# Side-chain swaps in a nanobody against 2-oxoglutarate carboxylase

Target, from the large subunit of a bacterial 2-oxoglutarate carboxylase: MATEVTVPMVGKIVNVLCKVGDKVAEDDQIATLEAMKMEMPIPAPTGGVIKEILVSAGQEVDADQVLAIIE

Starting nanobody: QVQLVESGGGLVQAGGSLRLSCAASGLTSDIGLTGWFRQAPGKEREFVAAIDRRGIKYYADSVKGRFTISRDNSKNTQYLQMNSLKPEDTAVYYCAALPASSRSREDGFAYWGQGTQVTVSS

Structure prediction before any mutation:
Amino acid sequence: MATEVTVPMVGKIVNVLCKVGDKVAEDDQIATLEAMKMEMPIPAPTGGVIKEILVSAGQEVDADQVLAIIE
Amino acid sequence: QVQLVESGGGLVQAGGSLRLSCAASGLTSDIGLTGWFRQAPGKEREFVAAIDRRGIKYYADSVKGRFTISRDNSKNTQYLQMNSLKPEDTAVYYCAALPASSRSREDGFAYWGQGTQVTVSS
């Protein structure tokens, strides 16, 4: 079962804190989003293994855009 | 058009708890992200917590583990449970909402409440 990690609003990815193959737990920080002059931690919605990383640091993203896939 | 009304602020001793509420009315089906910001005297407004339409919760590092955001969709109301309060948490707390249709990086949260004072005494 694949779980999509998404962003809640338009912004820019400051950093990506995981890589493909990493094991994460629910609420682990996956990335940092800059929006509205603040940095918002983006959490893993579930535990699992990172299967895909779909963004890079510095990339602008739209609301609901998928950053990563956890299985 | 969305109106937001906060309640639940007050005076509490350090270590205590408060629960803030934010009731939304109007075109609430347009809301994509709701959350809380706070502003202490002489400081800039800062992010506290948010919850999106999927139920994913976002917290500033300074409150993670002490504050819990939640939502009751049947009442169009979100809550901020604040535990283990510290004097540093003293601020006016604002409920805010971002429309689901927002696509502009220059838009902030479009809807704001009037704010509710939280004062934590030592």
């Amino acid at each position: 079962m694949a779980t999509e990690v998404t962003v809640p609003m338009v912004g820019k990815i400051v950093n990506v804190l995981c890589k493909v193959g990493d094991k994460v737990a629910e609420d682990d920080q996956i990335a940092t989003l800059e929006a509205m002059k603040m940095e918002m931690p983006i959490p893993a919605p579930t535990g699992g293994v990172i299967k895909e990383i779909l963004v890079s640091a510095g990339q602008e993203v739209d609301a609901d855009q998928v950053l990563a896939i956890i299985e | 058009q969305v109106q937001l009304v906060e309640s639940g602020g007050g005076l509490v001793q350090a270590g205590g708890s408060l629960r803030l509420s934010c009731a939304a009315s109007g075109l609430t089906s347009d809301i994509g992200l709701t959350g809380w910001f706070r502003q202490a005297p002489g400081k800039e407004r800062e992010f506290v917590a948010a919850i999106d339409r999927r139920g994913i919760k976002y917290y500033a590092d300074s409150v993670k583990g002490r504050f819990t955001i939640s939502r009751d969709n049947s009442k169009n109301t979100q809550y901020l449970q604040m535990n283990s309060l510290k004097p540093e948490d003293t601020a006016v707390y604002y409920c805010a909402a971002l429309p689901a249709s927002s696509r502009s990086r220059e838009d902030g949260f479009a809807y704001w409440g009037q704010g509710t004072q939280v004062t934590v005494s030592s």

The site combines a nonpolar surface (target P8, M9, V10, M36, M38, M40, I42 and P43) with acidic residues (target E60, D62 and D64). Initially, binder L33, F37, F47, Y58, L98 and F109 cover the nonpolar surface, while R54 and R105 supply polar contacts.

Every structure and binding effect here is a computed prediction, not a measurement. Numbering runs sequentially along each chain, without an antibody scheme, and residues belong to the binder unless marked as the target's. Each step modifies the template, the best design so far.

## Step 1: A100→E

Q: A100, in CDR3, has no lasting contact with the target. What happens to affinity when A100→E is introduced?

A: Predicted affinity rises sharply, and this becomes the template. E100 makes no steady contact either, but R103 now hydrogen-bonds to the backbone of target P8 and V10 and rests on target A63, while R105 loosens from target V10. The glutamate probably acts indirectly, favoring a loop shape that positions R103.

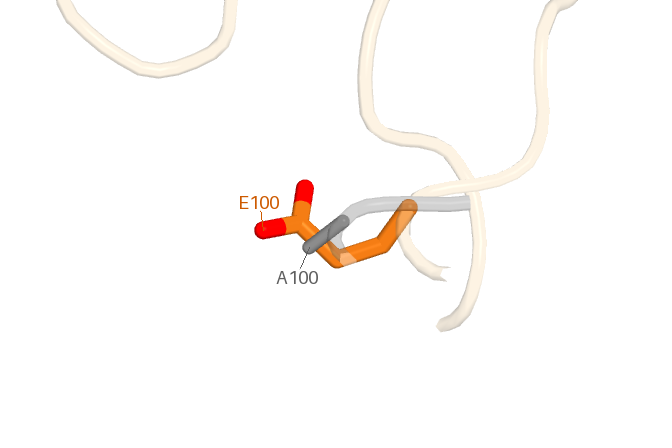
A100→E, with the old side chain gray and the new orange; target residues, blue in close-ups, are too distant to appear. The close-ups each come from a single predicted structure, whose polar contacts are dashed; the text goes by what most predictions agree on, which may be fewer bonds.

## Step 2: I56→F and R105→L

Q: I56 in CDR2 lies against target P43, and R105 in CDR3 grazes target V10. Is the I56→F, R105→L variant going to bind worse?

A: Yes, far worse in the prediction, so the template stays. F56 adds target P45, and L105 skims target G11, E34 and M36. The binder shifts, and R103 loses the contacts it just gained. That loss may explain the drop, though neither swap is isolated.

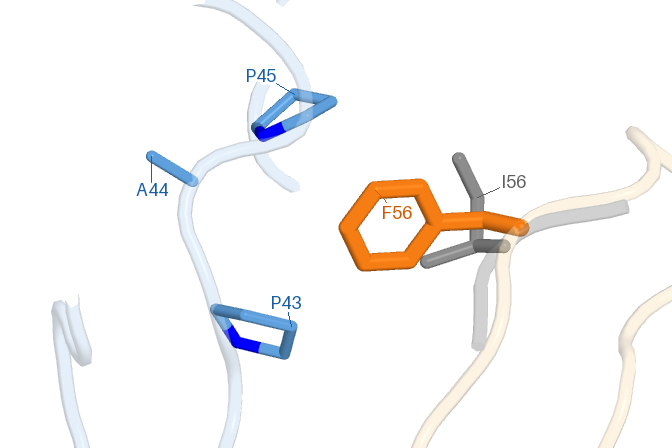
I56→F beside target P43, A44 and P45.

## Step 3: R103→K

Q: R103 in CDR3 contacts target P8, V10 and A63 and forms a salt bridge with target D64. Would the R103→K variant bind weaker than the template, or stronger?

A: Much weaker, the model predicts, and the swap is dropped. K103 has no stable contact, and F109 leaves target M38, although R53 picks up target D64. In this template, positive charge alone seems insufficient to hold the loop against the target.

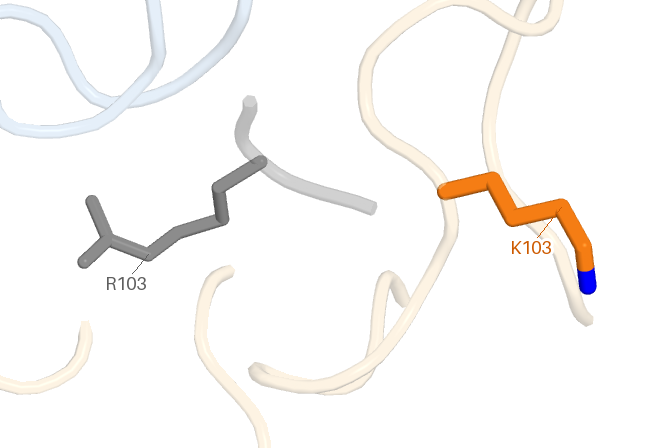
R103→K, with the old binder overlaid on the new pose and no target residue near enough to draw.

## Step 4: R105→S

Q: R105 only brushes target V10. What does R105→S do to affinity?

A: Computed affinity holds about steady, and the template keeps R105. Serine brushes the same residue, while F37 gains target M36 and F109 loses target M38. The long arginine apparently contributes little here.

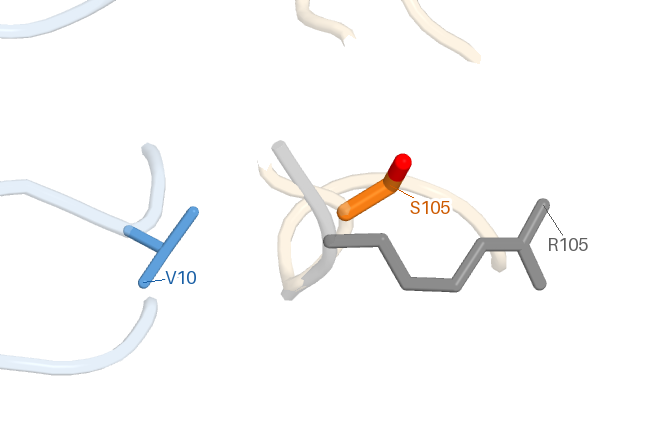
R105→S near target V10.

## Step 5: Y58→L and L98→F

Q: Y58 in CDR2 spans target P8, M40, I42 and P43, and L98 in CDR3 meets target M9. Will Y58→L with L98→F bind worse?

A: Yes, predicted binding is much worse, and neither swap is kept. F98 adds target M36, but L58 gives up target M40 and I42, and neighboring contacts rearrange. Leucine may be too short to replace the ring, though either swap could contribute.

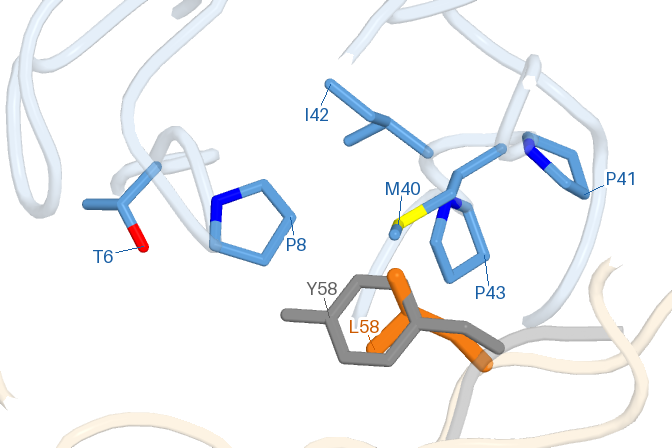
Y58→L among target P8, M40, I42 and P43.

## Step 6: L33→I and Y58→W

Q: L33 in CDR1 sits on target P8, which Y58 also covers. Would L33→I with Y58→W bind weaker or stronger?

A: Far weaker, by prediction, so both are discarded. I33 retains target P8, but W58 loses target M40 and I42, and both F47 and F109 come off target M38. The larger ring may fit poorly, although its effect cannot be separated from I33's.

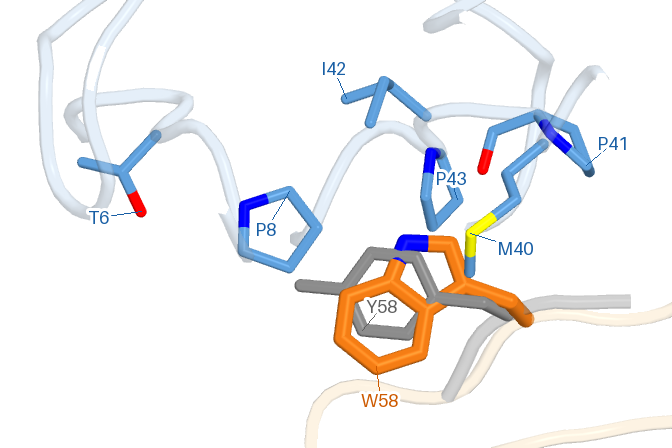
Y58→W among target P8, M40, I42 and P43.

## Step 7: D52→E and Y59→E

Q: In CDR2, D52 lightly touches target P8, and Y59 skims target P41. What happens to affinity with D52→E and Y59→E?

A: Modelled affinity falls steeply, and the template stands. E59 still skims target P41, E52 comes close to target D64, and I56 loses target P43. Repulsion from the acidic target residue is a plausible contributor.

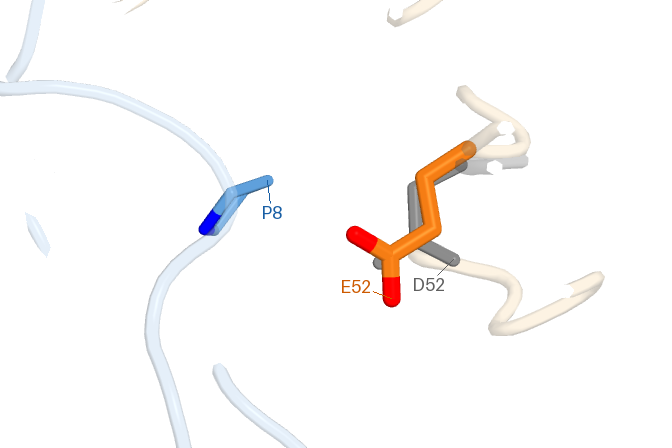
D52→E next to target P8.

## Step 8: R54→T and F109→L

Q: R54 in CDR2 hydrogen-bonds to target T6, and F109 in CDR3 lies on target M36 and M38. Is the R54→T, F109→L variant going to bind worse?

A: Yes, it is predicted to, and it is set aside. Neither smaller side chain keeps a steady contact, and E106 settles on target V10, near the like charge of target E60. Lost reach at either position could be responsible.

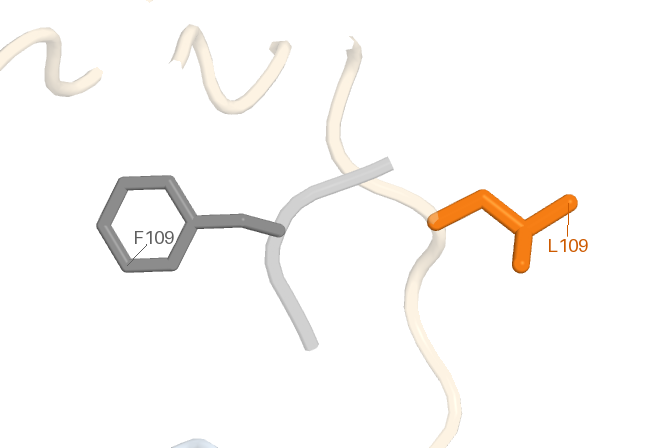
F109→L, with the old binder superimposed on the new pose and no target residue within drawing range.

## Step 9: S104→A

Q: S104 in CDR3 makes glancing contact with target V10, D62 and A63. Would S104→A bind weaker or stronger?

A: Weaker, the calculation suggests, so serine stays. A104 grazes only target V10, and R103 loses its hydrogen bonds to target P8 and V10. A polar side chain at 104 may help seat this stretch of loop.

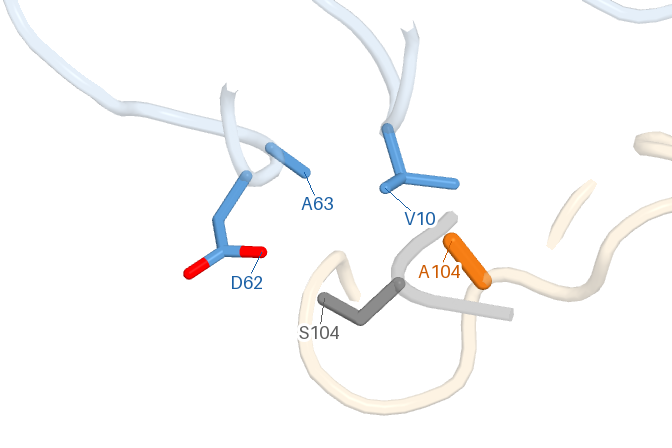
S104→A beside target V10, D62 and A63.

## Step 10: L33→P and D52→N

Q: L33 rests on target P8, which D52 only just reaches. How does affinity respond to L33→P with D52→N?

A: Predicted affinity drops greatly, and neither swap survives. N52 hydrogen-bonds to target T6 and meets target P8, but P33 makes only faint contacts. The binder moves, separating R54 from target T6 and Y58 from target M40. Proline may distort CDR1, but the paired swaps leave the cause open.

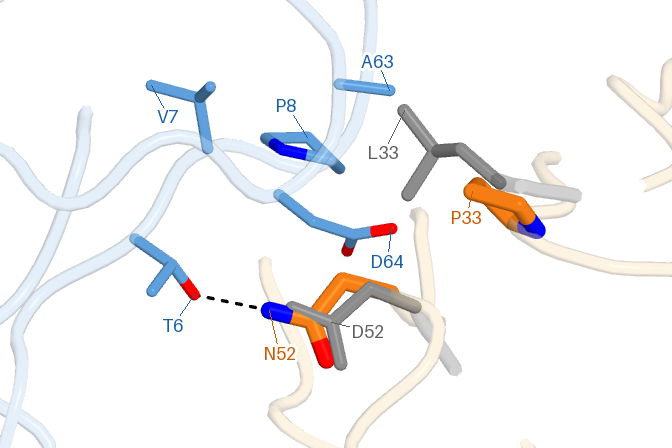
D52→N and L33→P near target T6, P8 and D64, with the old binder overlaid on the new pose.

## Step 11: L98→A and S104→I

Q: L98 leans on target M9, and S104 skirts target V10, D62 and A63. Will L98→A with S104→I bind worse?

A: Yes, far worse as modelled, and the template is unchanged. A98 loses target M9, I104 no longer reaches target D62, and F109 leaves target M38. Reduced nonpolar contact and lost polarity at 104 may both matter.

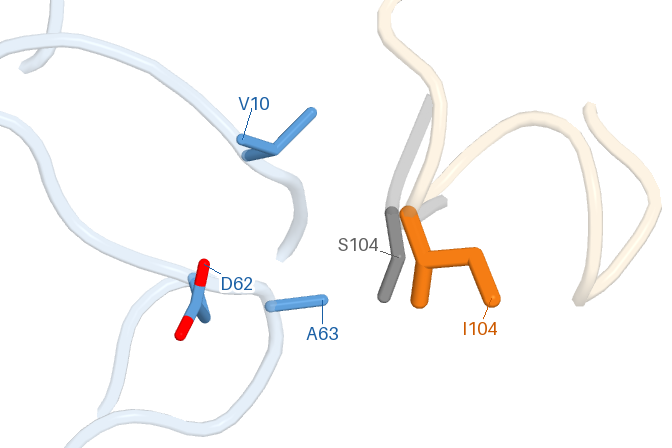
S104→I beside target V10, D62 and A63.

## Step 12: S104→N and E106→R

Q: Like S104, E106 in CDR3 lightly touches target V10. Would S104→N with E106→R bind weaker or stronger?

A: Stronger, by prediction, and both swaps join the template. N104 fits against target D62 and hydrogen-bonds to the backbone of target A63. R106 lies on target V10 and forms a salt bridge with target E60. Both appear suited to this acidic patch, so neither gets sole credit.

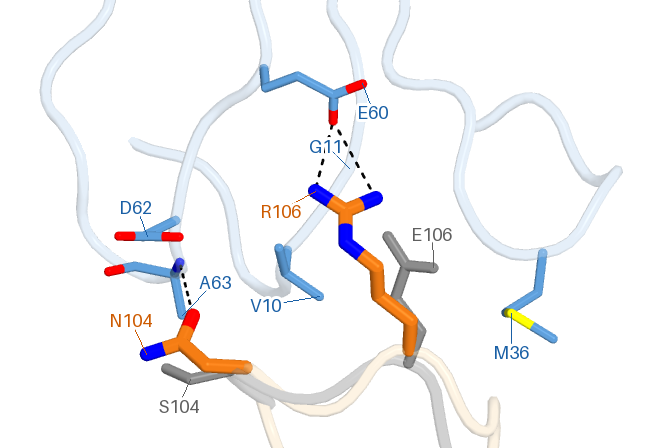
S104→N and E106→R with target V10, E60, D62 and A63.

## Step 13: R103→K

Q: In the updated template, R103 still engages target P8, V10, A63 and D64. What happens to affinity with R103→K?

A: Computed affinity is about the same, and arginine stays. K103 loses the hydrogen bond to target P8 but keeps the other contacts, while E100 nears target D64. The contrast with step 3 suggests that N104 and R106 support the loop well enough to tolerate lysine.

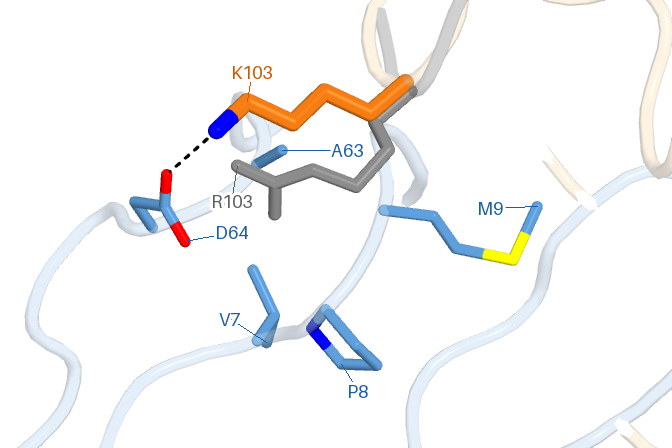
R103→K near target P8, A63 and D64.

## Step 14: G32→H and R103→K

Q: G32 in CDR1 has no regular contact, while R103 bonds to target P8, V10 and D64. Is the G32→H, R103→K variant going to bind worse?

A: No, it is predicted to bind better and becomes the template. H32 hydrogen-bonds to the backbone of target P8 and touches target A63. K103 retains target A63 and D64 but neither backbone bond. Since lysine alone was neutral in step 13, histidine probably brings the gain, perhaps by anchoring CDR1 where arginine had bonded.

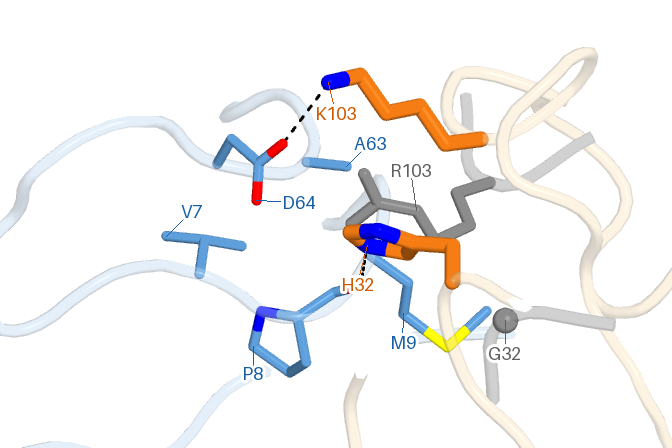
G32→H and R103→K near target P8, A63 and D64.

## Step 15: Y58→E

Q: Y58 still covers target P8, M40, I42 and P43. Would Y58→E bind weaker or stronger?

A: Much weaker in the model, so tyrosine remains. E58 loses target M40 and I42, as leucine and tryptophan did, and puts a charge on a nonpolar surface. This single swap supports the idea that tyrosine's shape suits the patch.

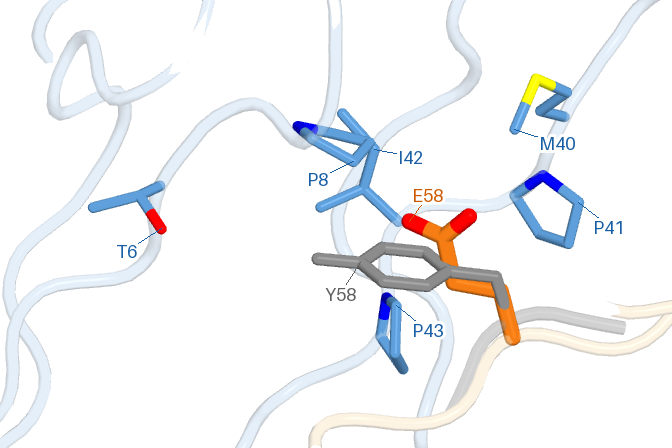
Y58→E among target P8, M40, I42 and P43.

## Step 16: R53→L and G108→Y

Q: R53 in CDR2 forms a salt bridge with target D64, and G108 in CDR3 grazes target M9 and M36. What happens to affinity with R53→L and G108→Y?

A: Predicted affinity falls sharply, and both are rejected. L53 makes no lasting contact, and Y108 merely brushes target M36, although D107 gains a hydrogen bond to that residue's backbone. The lost salt bridge, glycine's lost flexibility, or both may account for it.

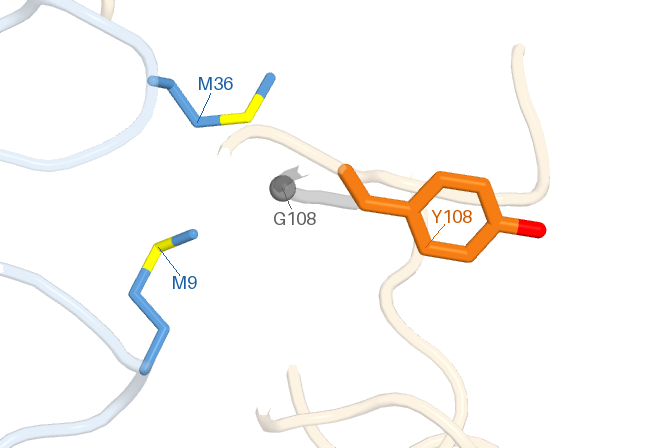
G108→Y near target M9 and M36.

## The final design

The best design carries G32→H, A100→E, R103→K, S104→N and E106→R. It is predicted to bind far better than the start, with a confidently modelled interface.

Final sequence: QVQLVESGGGLVQAGGSLRLSCAASGLTSDIHLTGWFRQAPGKEREFVAAIDRRGIKYYADSVKGRFTISRDNSKNTQYLQMNSLKPEDTAVYYCAALPESSKNRRDGFAYWGQGTQVTVSS

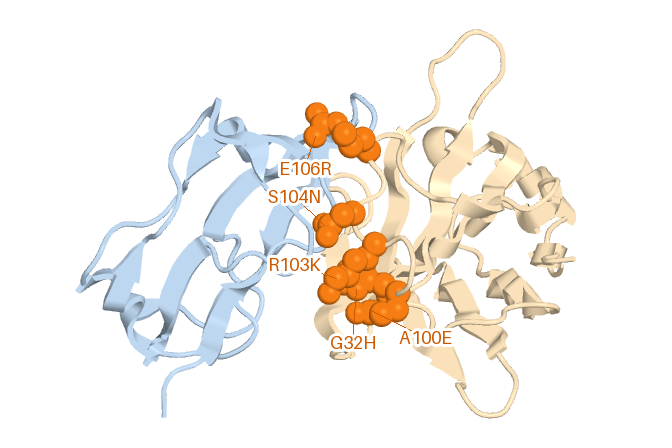
The final complex, with the target pale blue, the binder pale orange and the changed side chains as orange spheres.

## What this target wants

On the nonpolar surface, the predictions favor tyrosine at 58, across target P8, M40, I42 and P43. Around it, aromatic F37, F47 and F109 cover the target's methionines, and aliphatic L33 and I56 meet its prolines.

At the acidic patch they favor positive side chains: R53 and K103 for target D64, and R106 for target E60. H32, R54 and N104 add hydrogen bonds to the target's backbone. Glutamate at 100 also helps, apparently through loop shape, despite lying near target D64.

The predictions argue against replacing Y58, making 104 nonpolar, or using lysine at 103 without support from its neighbors. Less certainly, since the evidence comes from paired swaps, they disfavor shrinking 98 or 109, proline at 33, and a longer acid at 52.